Client: The target is cytochrome C from Gammaproteobacteria incertae sedis: MRREIRYICLGLFLPLSMNGSVQAETDTAAELQDHRQLVEMPAKTRALMRADMQDHLAALTTIFALLADDQYEKAGEVAEQRMGKSTMGKHRESGVPPGRYMPLAMRELGWGMHESASELAEVAKQGDVNKTYTALQKLTAGCVGCHMAYRTR

The starting antibody Fv, numbered sequentially along each chain, is: VH: EVQLVESGGGLVQPGGSLRLSCAASGFTRSSRLSHWVRQAPGKGLEWVASINTFSDDTSYADSVKGRFTISADTSKNTAYLQMNSLRAEDTAVYYCARYLFSLLSTGTPDGRWYWGQGTLVTVSS VL: DIQMTQSPSSLSASVGDRVTITCRASQSINNELAWYQQKPGSAPSLLIYSASNLASGVPSRFSGSRSGTDFTLTISSLQPEDFATYYCQQSNDEDPMTFGQGTKVEIK

In silico complex, binder last:
């Protein structure tokens, strides 16, 4: 008997009244402004570059996994195959290779990153954990330098 | 302090040869990009040749192709311009311009063009 | 090839004047433009790199700005030592290295 139980609609009202918060939010937003240099490039070029950046991150994950399993020489092989000097020019025939649109300082970082990856490949053959981490730090410092200085959007 | 020093200029007869050198010192990383730029008397700046030692690519202005050869010795931080079959119109001050780059301890890239003082090449009978 | 169109080719000015020189790139070069000063008998000297960054030791009366492919060198108050020829140079395309035609700043 009686099925007239009404559902209580839980309206979520966000409090919108916050005295003085607008100025604080404005100051915080201004302090968080992105100061990286915008690098102008075609949409196709940005897509190629993002794919490369994602592949490089996947390569680093694989390198760490191999090092954690004591497979130092294989970790070095991945570094060369995915990030080393031997990977330069893979987009040359695209008509919009990323290097064409990069500032020279950004290209220097890219050249240095590829060189560091090839250095890691050679150092890893020695099987020395400290030398391998030193080479990895050099490689990832190049990544950090570029990502802290430049943006594409 | 960064220094670029050109040398090897001088007086030469038409058809002669000279080899210019550009030595770099005072920085922690060698440049991969080097150019030779010339300035004839009373004229503007004219690009002559370029080398990228990362890719080993070279390029030349049409006015010097087949006569001039740019090269580099990265172990000596030195770029060279071999100039053959010189002509009167090659008379100019030759500048070395190099893009010098380093990654600062803050992680900030620092790269810019540096120029040498120039070396005079005079081609006349 | 990227072409740099610099204007004016020459100007006459007095000490204390504000001087403006422009360069237009034929395509986008990001901020990869440098300004140089050259005095007779000397090599070009770097004034501004990356469009707006003042090179070390350059007086603050020099400034650079960008709007799209248009670049401007400004001397806020011309000094006697500023009478020289000024060049813009793009560095986005590594070869050929491309220069503006030059602007000669002369005493009026």
């Amino acid at each position: 008997m009686r099925r007239e139980i009404r559902y209580i609609c839980l309206g979520l009202f966000l409090p919108l009244s916050m005295n003085g918060s607008v100025q604080a939010e404005t100051d915080t937003a201004a302090e968080l402004q992105d100061h990286r240099q915008l690098v102008e490039m075609p949409a196709k070029t940005r897509a190629l570059m993002r794919a490369d950046m994602q592949d490089h991150l996947a390569a680093l994950t694989t390198i760490f996994a191999l090092l954690a399993d004591d497979q130092y020489e294989k970790a070095g092989e991945v570094a060369e195959q995915r990030m080393g000097k031997s990977t330069m020019g893979k987009h040359r025939e695209s008509g919009v290779p990323p290097g064409r649109y990069m500032p020279l300082a950004m290209r220097e970082l890219g050249w240095g990153m590829h060189e560091s990856a090839s250095e890691l490949a050679e150092v890893a053959k020695q099987g020395d954990v400290n030398k391998t981490y030193t080479a990895l730090q050099k490689l990832t410092a190049g990544c950090v330098g570029c990502h802290m200085a430049y943006r594409t959007r | 302090e960064v220094q670029l020093v050109e040398s090897g200029g001088g007086l030469v007869q038409p058809g002669g040869s000279l080899r210019l050198s550009c030595a770099a010192s005072g920085f922690t990383r060698s440049s991969r990009l080097s150019h030779w730029v010339r300035q004839a008397p009373g004229k503007g700046l004219e690009w002559v040749a370029s080398i990228n030692t990362f890719s080993d690519d070279t390029s030349y202005a049409d006015s010097v192709k087949g006569r001039f050869t740019i090269s580099a010795d990265t172990s000596k931080n030195t770029a060279y311009l071999q100039m053959n079959s010189l002509r009167a119109e090659d008379t100019a001050v030759y500048y070395c311009a190099r893009y010098l780059f380093s990654l600062l301890s803050t992680g900030t890239p620092d790269g810019r063009w540096y120029w040498g003082q120039g070396t005079l090449v005079t081609v006349s009978s | 090839d990227i072409q740099m169109t610099q204007s004016p080719s020459s100007l006459s000015a007095s000490v204390g004047d504000r001087v403006t020189i422009t360069c237009r790139a034929s395509q986008s070069i990001n901020n990869e433009l440098a300004w140089y000063q050259q005095k007779p008998g000397s090599a070009p000297s770097l004034l501004i790199y990356s469009a707006s960054n003042l090179a070390s030791g350059v007086p603050s009366r020099f400034s650079g700005s960008r709007s799209g492919t248009d670049f401007t060198l400004t001397i806020s108050s011309l000094q006697p030592e500023d009478f020289a020829t000024y060049y813009c140079q793009q560095s986005n395309d590594e070869d050929p290295m491309t220069f503006g035609q030059g602007t000669k700043v002369e005493i009026k």

Consultant: All structures and outcomes here are computed rather than measured, with each effect judged by comparing predicted interfaces.

Client: What does heavy Leu33Phe do in CDR-H1?

Consultant: It gives a poorer predicted binder. Leucine and phenylalanine both rest against target Leu104, so the larger ring finds no new partner. Elsewhere, light Asp93 gains a salt bridge to target Arg107 and light Glu94 meets target Arg100, so the contacts don't explain the decline.

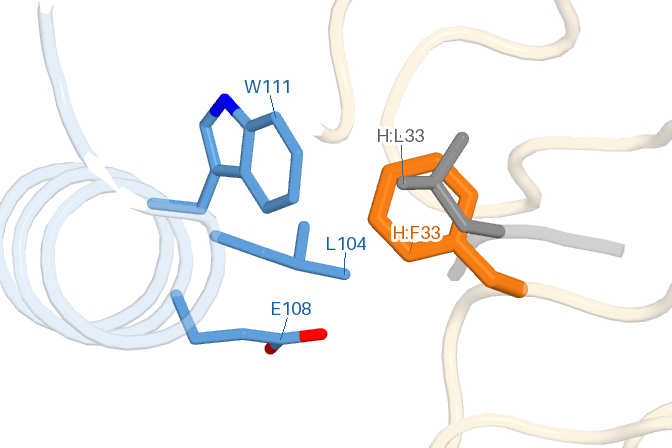
Heavy Leu33Phe, with the old side chain gray, the new one orange, and target Leu104, Glu108 and Trp111 blue. The close-ups each come from a single predicted structure, whose polar contacts are dashed; the text goes by what most predictions agree on, which may be fewer bonds.

Client: And heavy Phe54Tyr, in CDR-H2?

Consultant: This variant is expected to be a stronger binder, and it becomes the parent sequence for what follows. Phenylalanine lies against target Lys85, Met88, Trp111 and Glu115. Tyrosine keeps those, reaches target His114 and hydrogen-bonds through its backbone to target Lys85. A ring with a polar tip probably suits this mix of greasy and charged neighbors. Light Glu32 also gains a hydrogen bond to the backbone of target Leu104, while light Glu94 eases away from target Arg107.

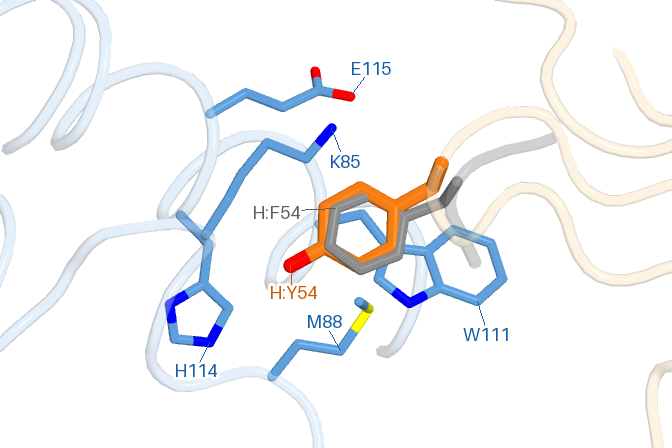
Heavy Phe54Tyr among target Lys85, Met88, Trp111, His114 and Glu115.

Client: What about heavy Asn52Val in the same loop?

Consultant: By the model, it is far less likely to bind. Asparagine only grazes target Trp111, whereas valine presses against it. Heavy Tyr54 meanwhile loses its hydrogen bond to target Lys85 and its contact with target His114. The branched side chain may disturb the loop, at a cost that a new bond from light Ser28 to target Glu40 doesn't repay.

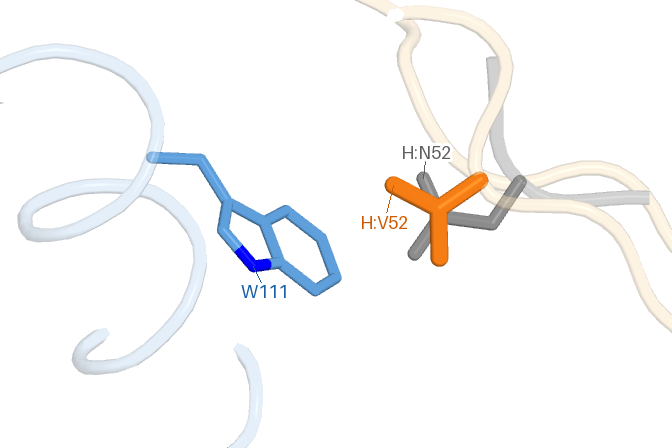
Heavy Asn52Val beside target Trp111.

Client: Suppose heavy Tyr99Val and Gly107Ser in CDR-H3 come with light Asn92Leu in CDR-L3.

Consultant: The result is a much poorer predicted binder. Heavy Tyr99 spans target Leu104, Ala105 and Glu108 and hydrogen-bonds to that alanine's backbone, while valine reaches only the leucine. Heavy residue 107 trades a faint contact with target Gly145 for one with Ala149. Light Leu92 gains contact with target Tyr101 and a backbone bond to target Arg107, but light Glu32 loses its bond to target Leu104. Removing the tyrosine ring is a plausible cause, though no substitution is isolated.

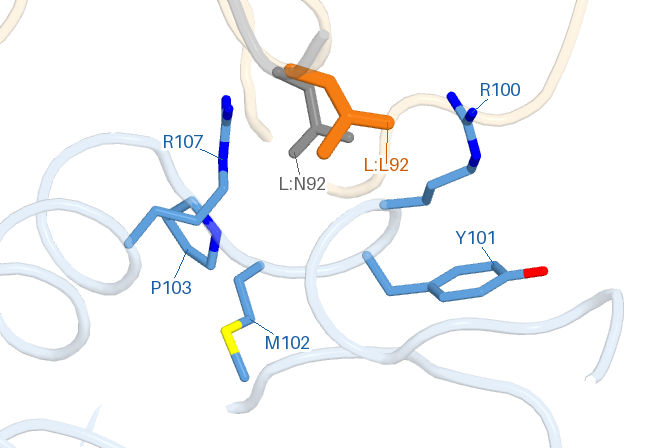
Light Asn92Leu near target Arg100, Tyr101, Met102, Pro103 and Arg107.

Client: How does light Glu94Asn, in CDR-L3, fare?

Consultant: Predicted binding is about the same, so the parent sequence stays. Glutamate only brushes target Arg107, and asparagine forms a hydrogen bond with it. Such a bond may add little because water can satisfy the same groups.

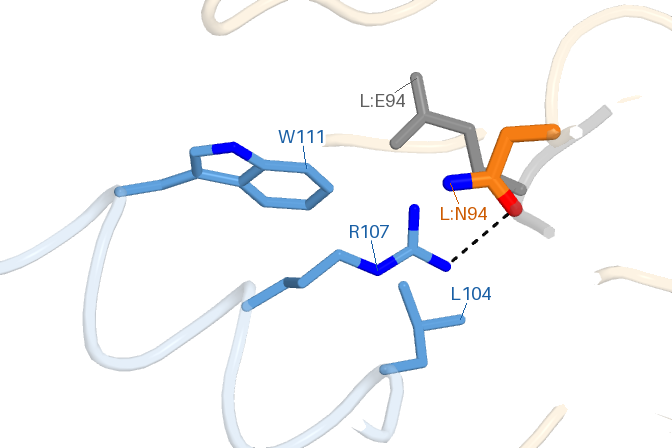
Light Glu94Asn with target Leu104, Arg107 and Trp111.

Client: What happens with heavy Tyr99Phe and Leu103Met plus light Glu94Asp?

Consultant: The model finds this variant about as likely to bind, and it isn't kept. Phenylalanine preserves the ring's contacts but lacks the hydroxyl to bond with target Ala105. In CDR-H3, heavy Leu103 sits against target Leu109, whereas methionine only skims that residue and target Gly145. Light Asp94 forms a salt bridge with target Arg107. Gains and losses may cancel, or each may matter little.

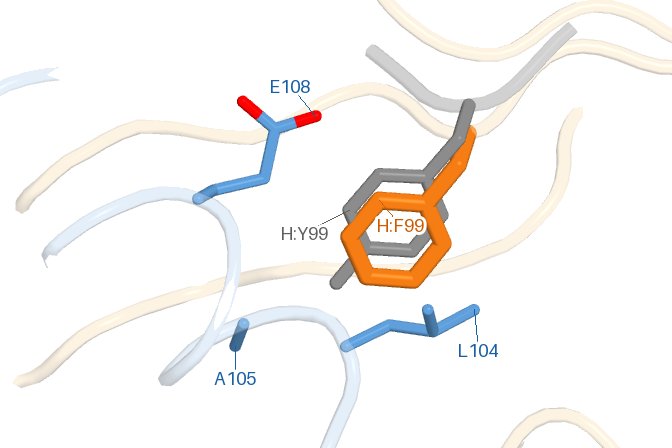
Heavy Tyr99Phe alongside target Leu104, Ala105 and Glu108.

Client: And a hydrophobic substitution, light Glu94Leu?

Consultant: It is neither a better nor a poorer predicted binder, so glutamate remains. Leucine makes only glancing contact with target Leu104 and Arg107. With charged, polar and greasy residues faring alike, this position seems to contribute little.

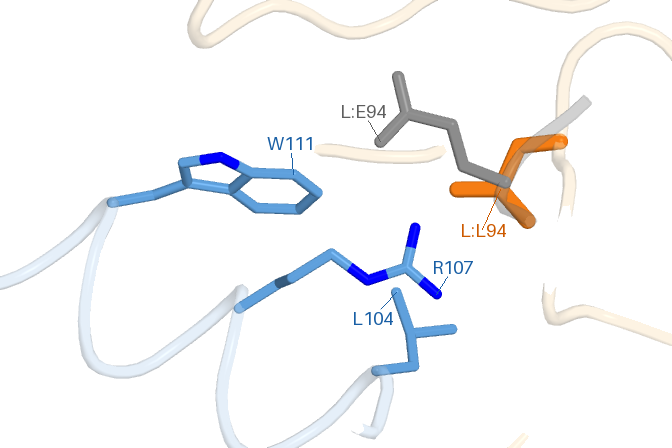
Light Glu94Leu near target Leu104, Arg107 and Trp111.

Client: What does heavy Phe101Pro do in CDR-H3?

Consultant: A weaker binder is expected. Phenylalanine covers Ala105, Glu108 and Leu109 on a target helix, and proline retains only the glutamate. Heavy Tyr99 also loses its hydrogen bond to target Ala105. Proline probably leaves the hydrophobic patch uncovered and may constrain the loop.

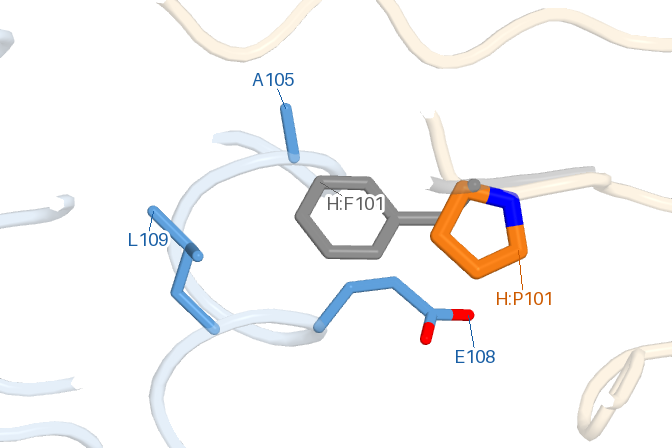
Heavy Phe101Pro facing target Ala105, Glu108 and Leu109.

Client: How about heavy Pro109Tyr in CDR-H3, with light Asn30Phe and Glu32Asp in CDR-L1?

Consultant: Together they make a better predicted binder, and all three enter the parent sequence. Heavy Tyr109 keeps proline's contacts with target Leu109, Ala149 and Tyr150, adds target Ala105 and Gly145, and hydrogen-bonds to target Tyr150. Light Phe30 gives up asparagine's bonds to the backbone of target Glu40 and Tyr101, and instead lies across target Val39, Tyr101, Met102 and Pro103. Light Asp32 keeps glutamate's interactions and also nestles against target Leu104.

Elsewhere, heavy Ser105 bonds to target Gln137 and light Asn92 to the backbone of target Met102. Heavy Tyr99 loses its bond to target Ala105, and light Arg66 its salt bridge to target Glu40. Broader aromatic coverage may outweigh those losses, but the credit belongs to the set.

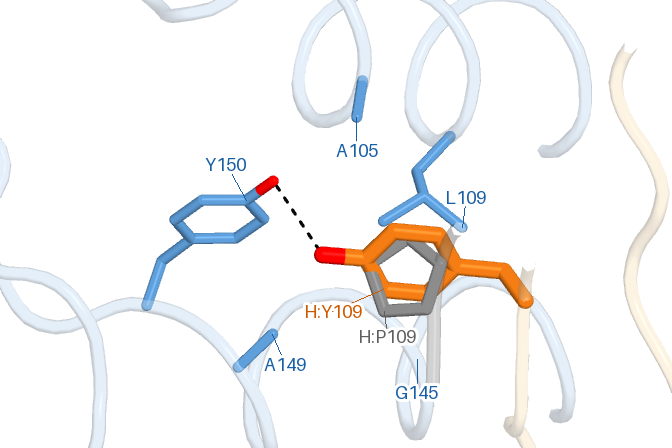
Heavy Pro109Tyr among target Ala105, Leu109, Gly145, Ala149 and Tyr150.

Client: What follows from heavy Tyr99Ser and Tyr109Ile with light Phe30Tyr?

Consultant: That variant is far less likely to bind, by the model. It has no reliable placement on the target, so its contacts can't be read. The heavy substitutions remove rings that cover target Leu104, Glu108 and the area around target Leu109, which could be the cause, though the effects can't be separated.

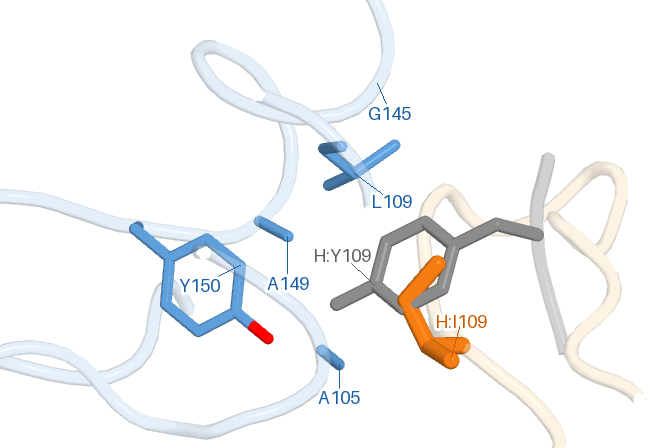
Heavy Tyr109Ile laid onto the parent's pose, with target Ala105, Leu109, Gly145, Ala149 and Tyr150.

Client: And heavy Tyr99Arg alone?

Consultant: It is expected to be a much weaker binder. Tyrosine rests on target Leu104 and Glu108, but with arginine the predicted arrangement becomes uncertain. Although a positive charge might seem to suit that glutamate, I infer that the site favors a flat ring, since phenylalanine appears tolerated.

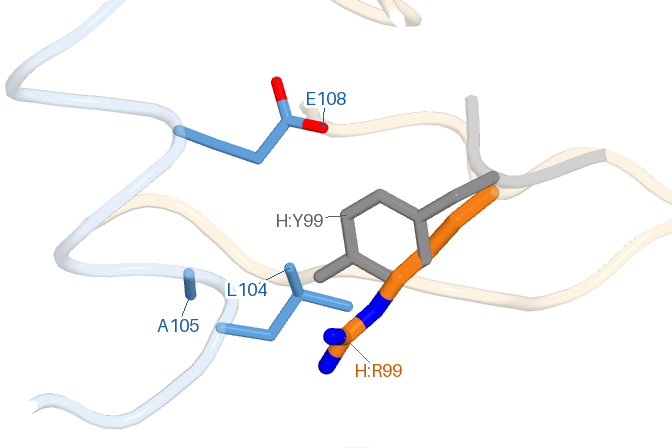
Heavy Tyr99Arg laid onto the parent's pose, with target Leu104, Ala105 and Glu108.

Client: What about heavy Asn52Met?

Consultant: This is a far poorer predicted binder. Like valine, methionine makes fuller contact with target Trp111, while heavy Tyr54 loses its bond to target Lys85 and its contact with target His114. Methionine is unbranched, so branching alone can't explain both results. Small, polar asparagine probably helps seat the neighboring tyrosine.

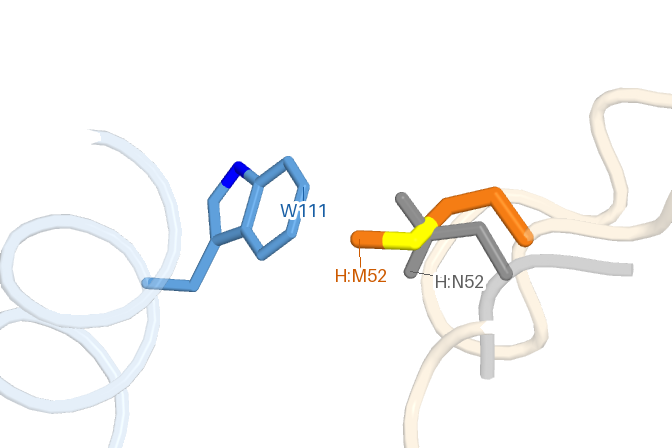
Heavy Asn52Met next to target Trp111.

Client: How do heavy Leu33Arg, Tyr109Trp and Trp113Leu fare together?

Consultant: By the model, binding becomes much less likely. In the parent sequence, heavy Leu33 touches target Leu104 and Trp111, heavy Trp113 in CDR-H3 shares that leucine, and heavy Tyr109 bonds to target Tyr150. The variant's position is too uncertain to assign contacts. Burying a charge beside hydrophobic residues may be costly, but either size change could also contribute.

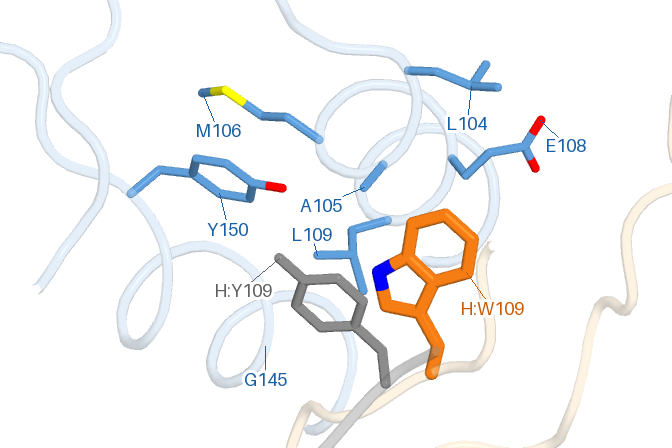
Heavy Tyr109Trp with target residues including Ala105, Leu109, Gly145 and Tyr150.

Client: What of heavy Tyr109His with light Phe30Tyr and Pro96Arg?

Consultant: A stronger binder is expected, and this becomes the parent sequence. Light Tyr30 keeps phenylalanine's contacts and adds hydrogen bonds to the backbone of target Glu40 and Tyr101, combining a ring's coverage with the bonding of the original asparagine. Heavy His109 retains only target Leu109, and light Arg96 in CDR-L3 has no consistent target partner.

Light Glu94 gains contact with target Trp111, while heavy Ser105 loses its bond to target Gln137 and heavy Trp113 leaves target Leu104. Light Tyr30 is a tempting explanation, but it isn't isolated here, and it doesn't rescue the earlier variant with heavy Ser99 and Ile109.

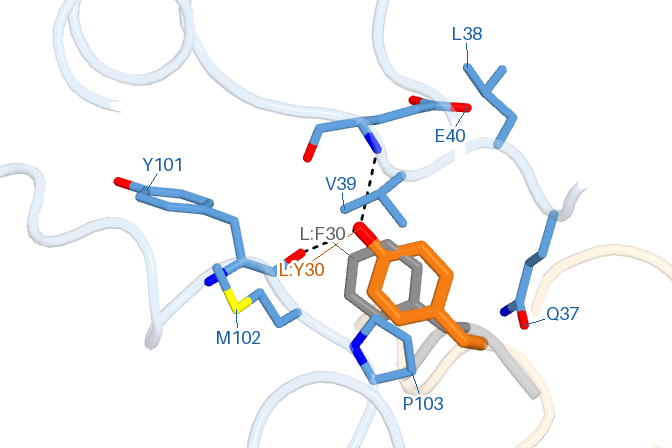
Light Phe30Tyr beside target Gln37 through Glu40 and Tyr101 through Pro103.

Client: Suppose heavy Tyr54His and Phe101Gly are combined with light Tyr30Glu.

Consultant: They yield a poorer predicted binder. Heavy His54 keeps most of tyrosine's contacts and hydrogen-bonds to target Glu115, but loses target His114. Heavy Gly101 offers only a backbone bond to target Glu108 in place of the ring's coverage, and light Glu30 holds only target Pro103. Heavy Arg29 gains a salt bridge to target Glu108, while heavy Leu103 leaves target Ala141. The new polar links apparently don't replace the lost aromatic surface.

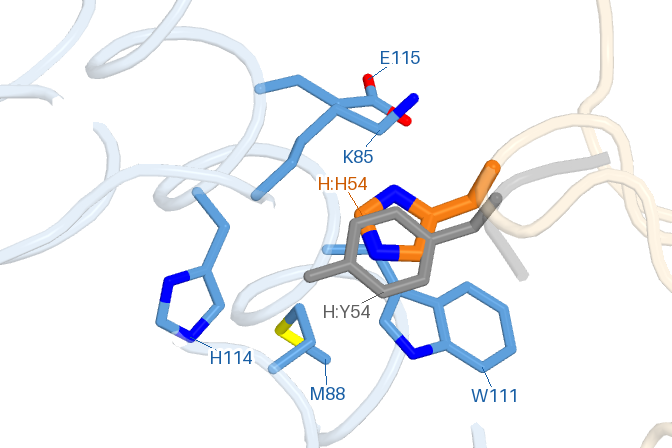
Heavy Tyr54His among target Lys85, Met88, Trp111, His114 and Glu115.

Client: And light Tyr30Gly by itself?

Consultant: It is less likely to bind, by the model. Glycine keeps none of tyrosine's hold on the target loops, and light Asn92 loses its bond to target Met102, although heavy Trp113 regains target Leu104. This isolated substitution supports a contribution from the tyrosine, without separating ring from hydroxyl.

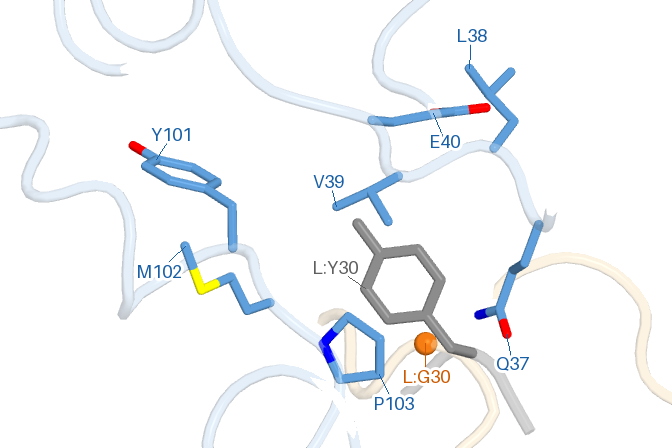
Light Tyr30Gly near target Gln37 through Glu40 and Tyr101 through Pro103.

Client: Which design comes out best overall?

Consultant: The one carrying heavy Phe54Tyr and Pro109His with light Asn30Tyr, Glu32Asp and Pro96Arg, relative to the start. It is a far better predicted binder than the starting Fv, with a confidently modelled interface. Its sequence is: VH: EVQLVESGGGLVQPGGSLRLSCAASGFTRSSRLSHWVRQAPGKGLEWVASINTYSDDTSYADSVKGRFTISADTSKNTAYLQMNSLRAEDTAVYYCARYLFSLLSTGTHDGRWYWGQGTLVTVSS VL: DIQMTQSPSSLSASVGDRVTITCRASQSIYNDLAWYQQKPGSAPSLLIYSASNLASGVPSRFSGSRSGTDFTLTISSLQPEDFATYYCQQSNDEDRMTFGQGTKVEIK

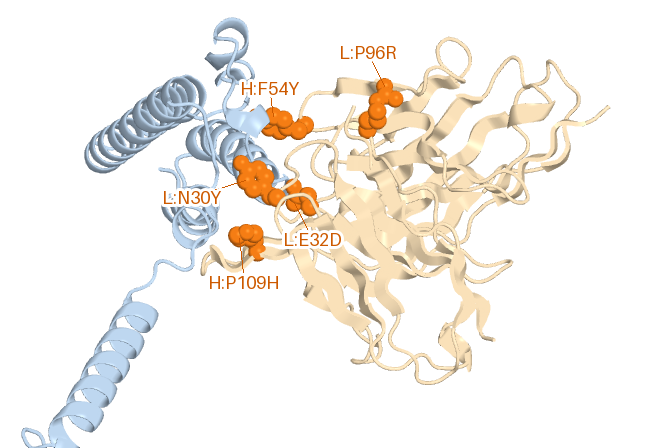
The final complex, with the target pale blue, the binder pale orange, and side chains that differ from the start as orange spheres.

Client: So what does this target want from a binder?

Consultant: The predictions favor aromatic coverage, with polar groups where partners are within reach. That means tyrosine at heavy 54 beside target Trp111 and His114, aromatic rings at heavy 99 and 101 along the target helix from Leu104 to Leu109, and tyrosine at light 30 across the target loops around Val39 and Tyr101.

In support, heavy Arg32 forms salt bridges with target Glu108 and Glu115, heavy Leu33 and Leu103 add hydrophobic contact, and light Asp32 and Asn92 bond to the target's backbone. Heavy 109 accepts tyrosine or histidine within the favored combinations, and light 94 is permissive.

The predictions argue against hydrophobic replacements for heavy Asn52, phenylalanine at heavy 33, and trading the key rings for small or charged residues, even when new contacts appear in return.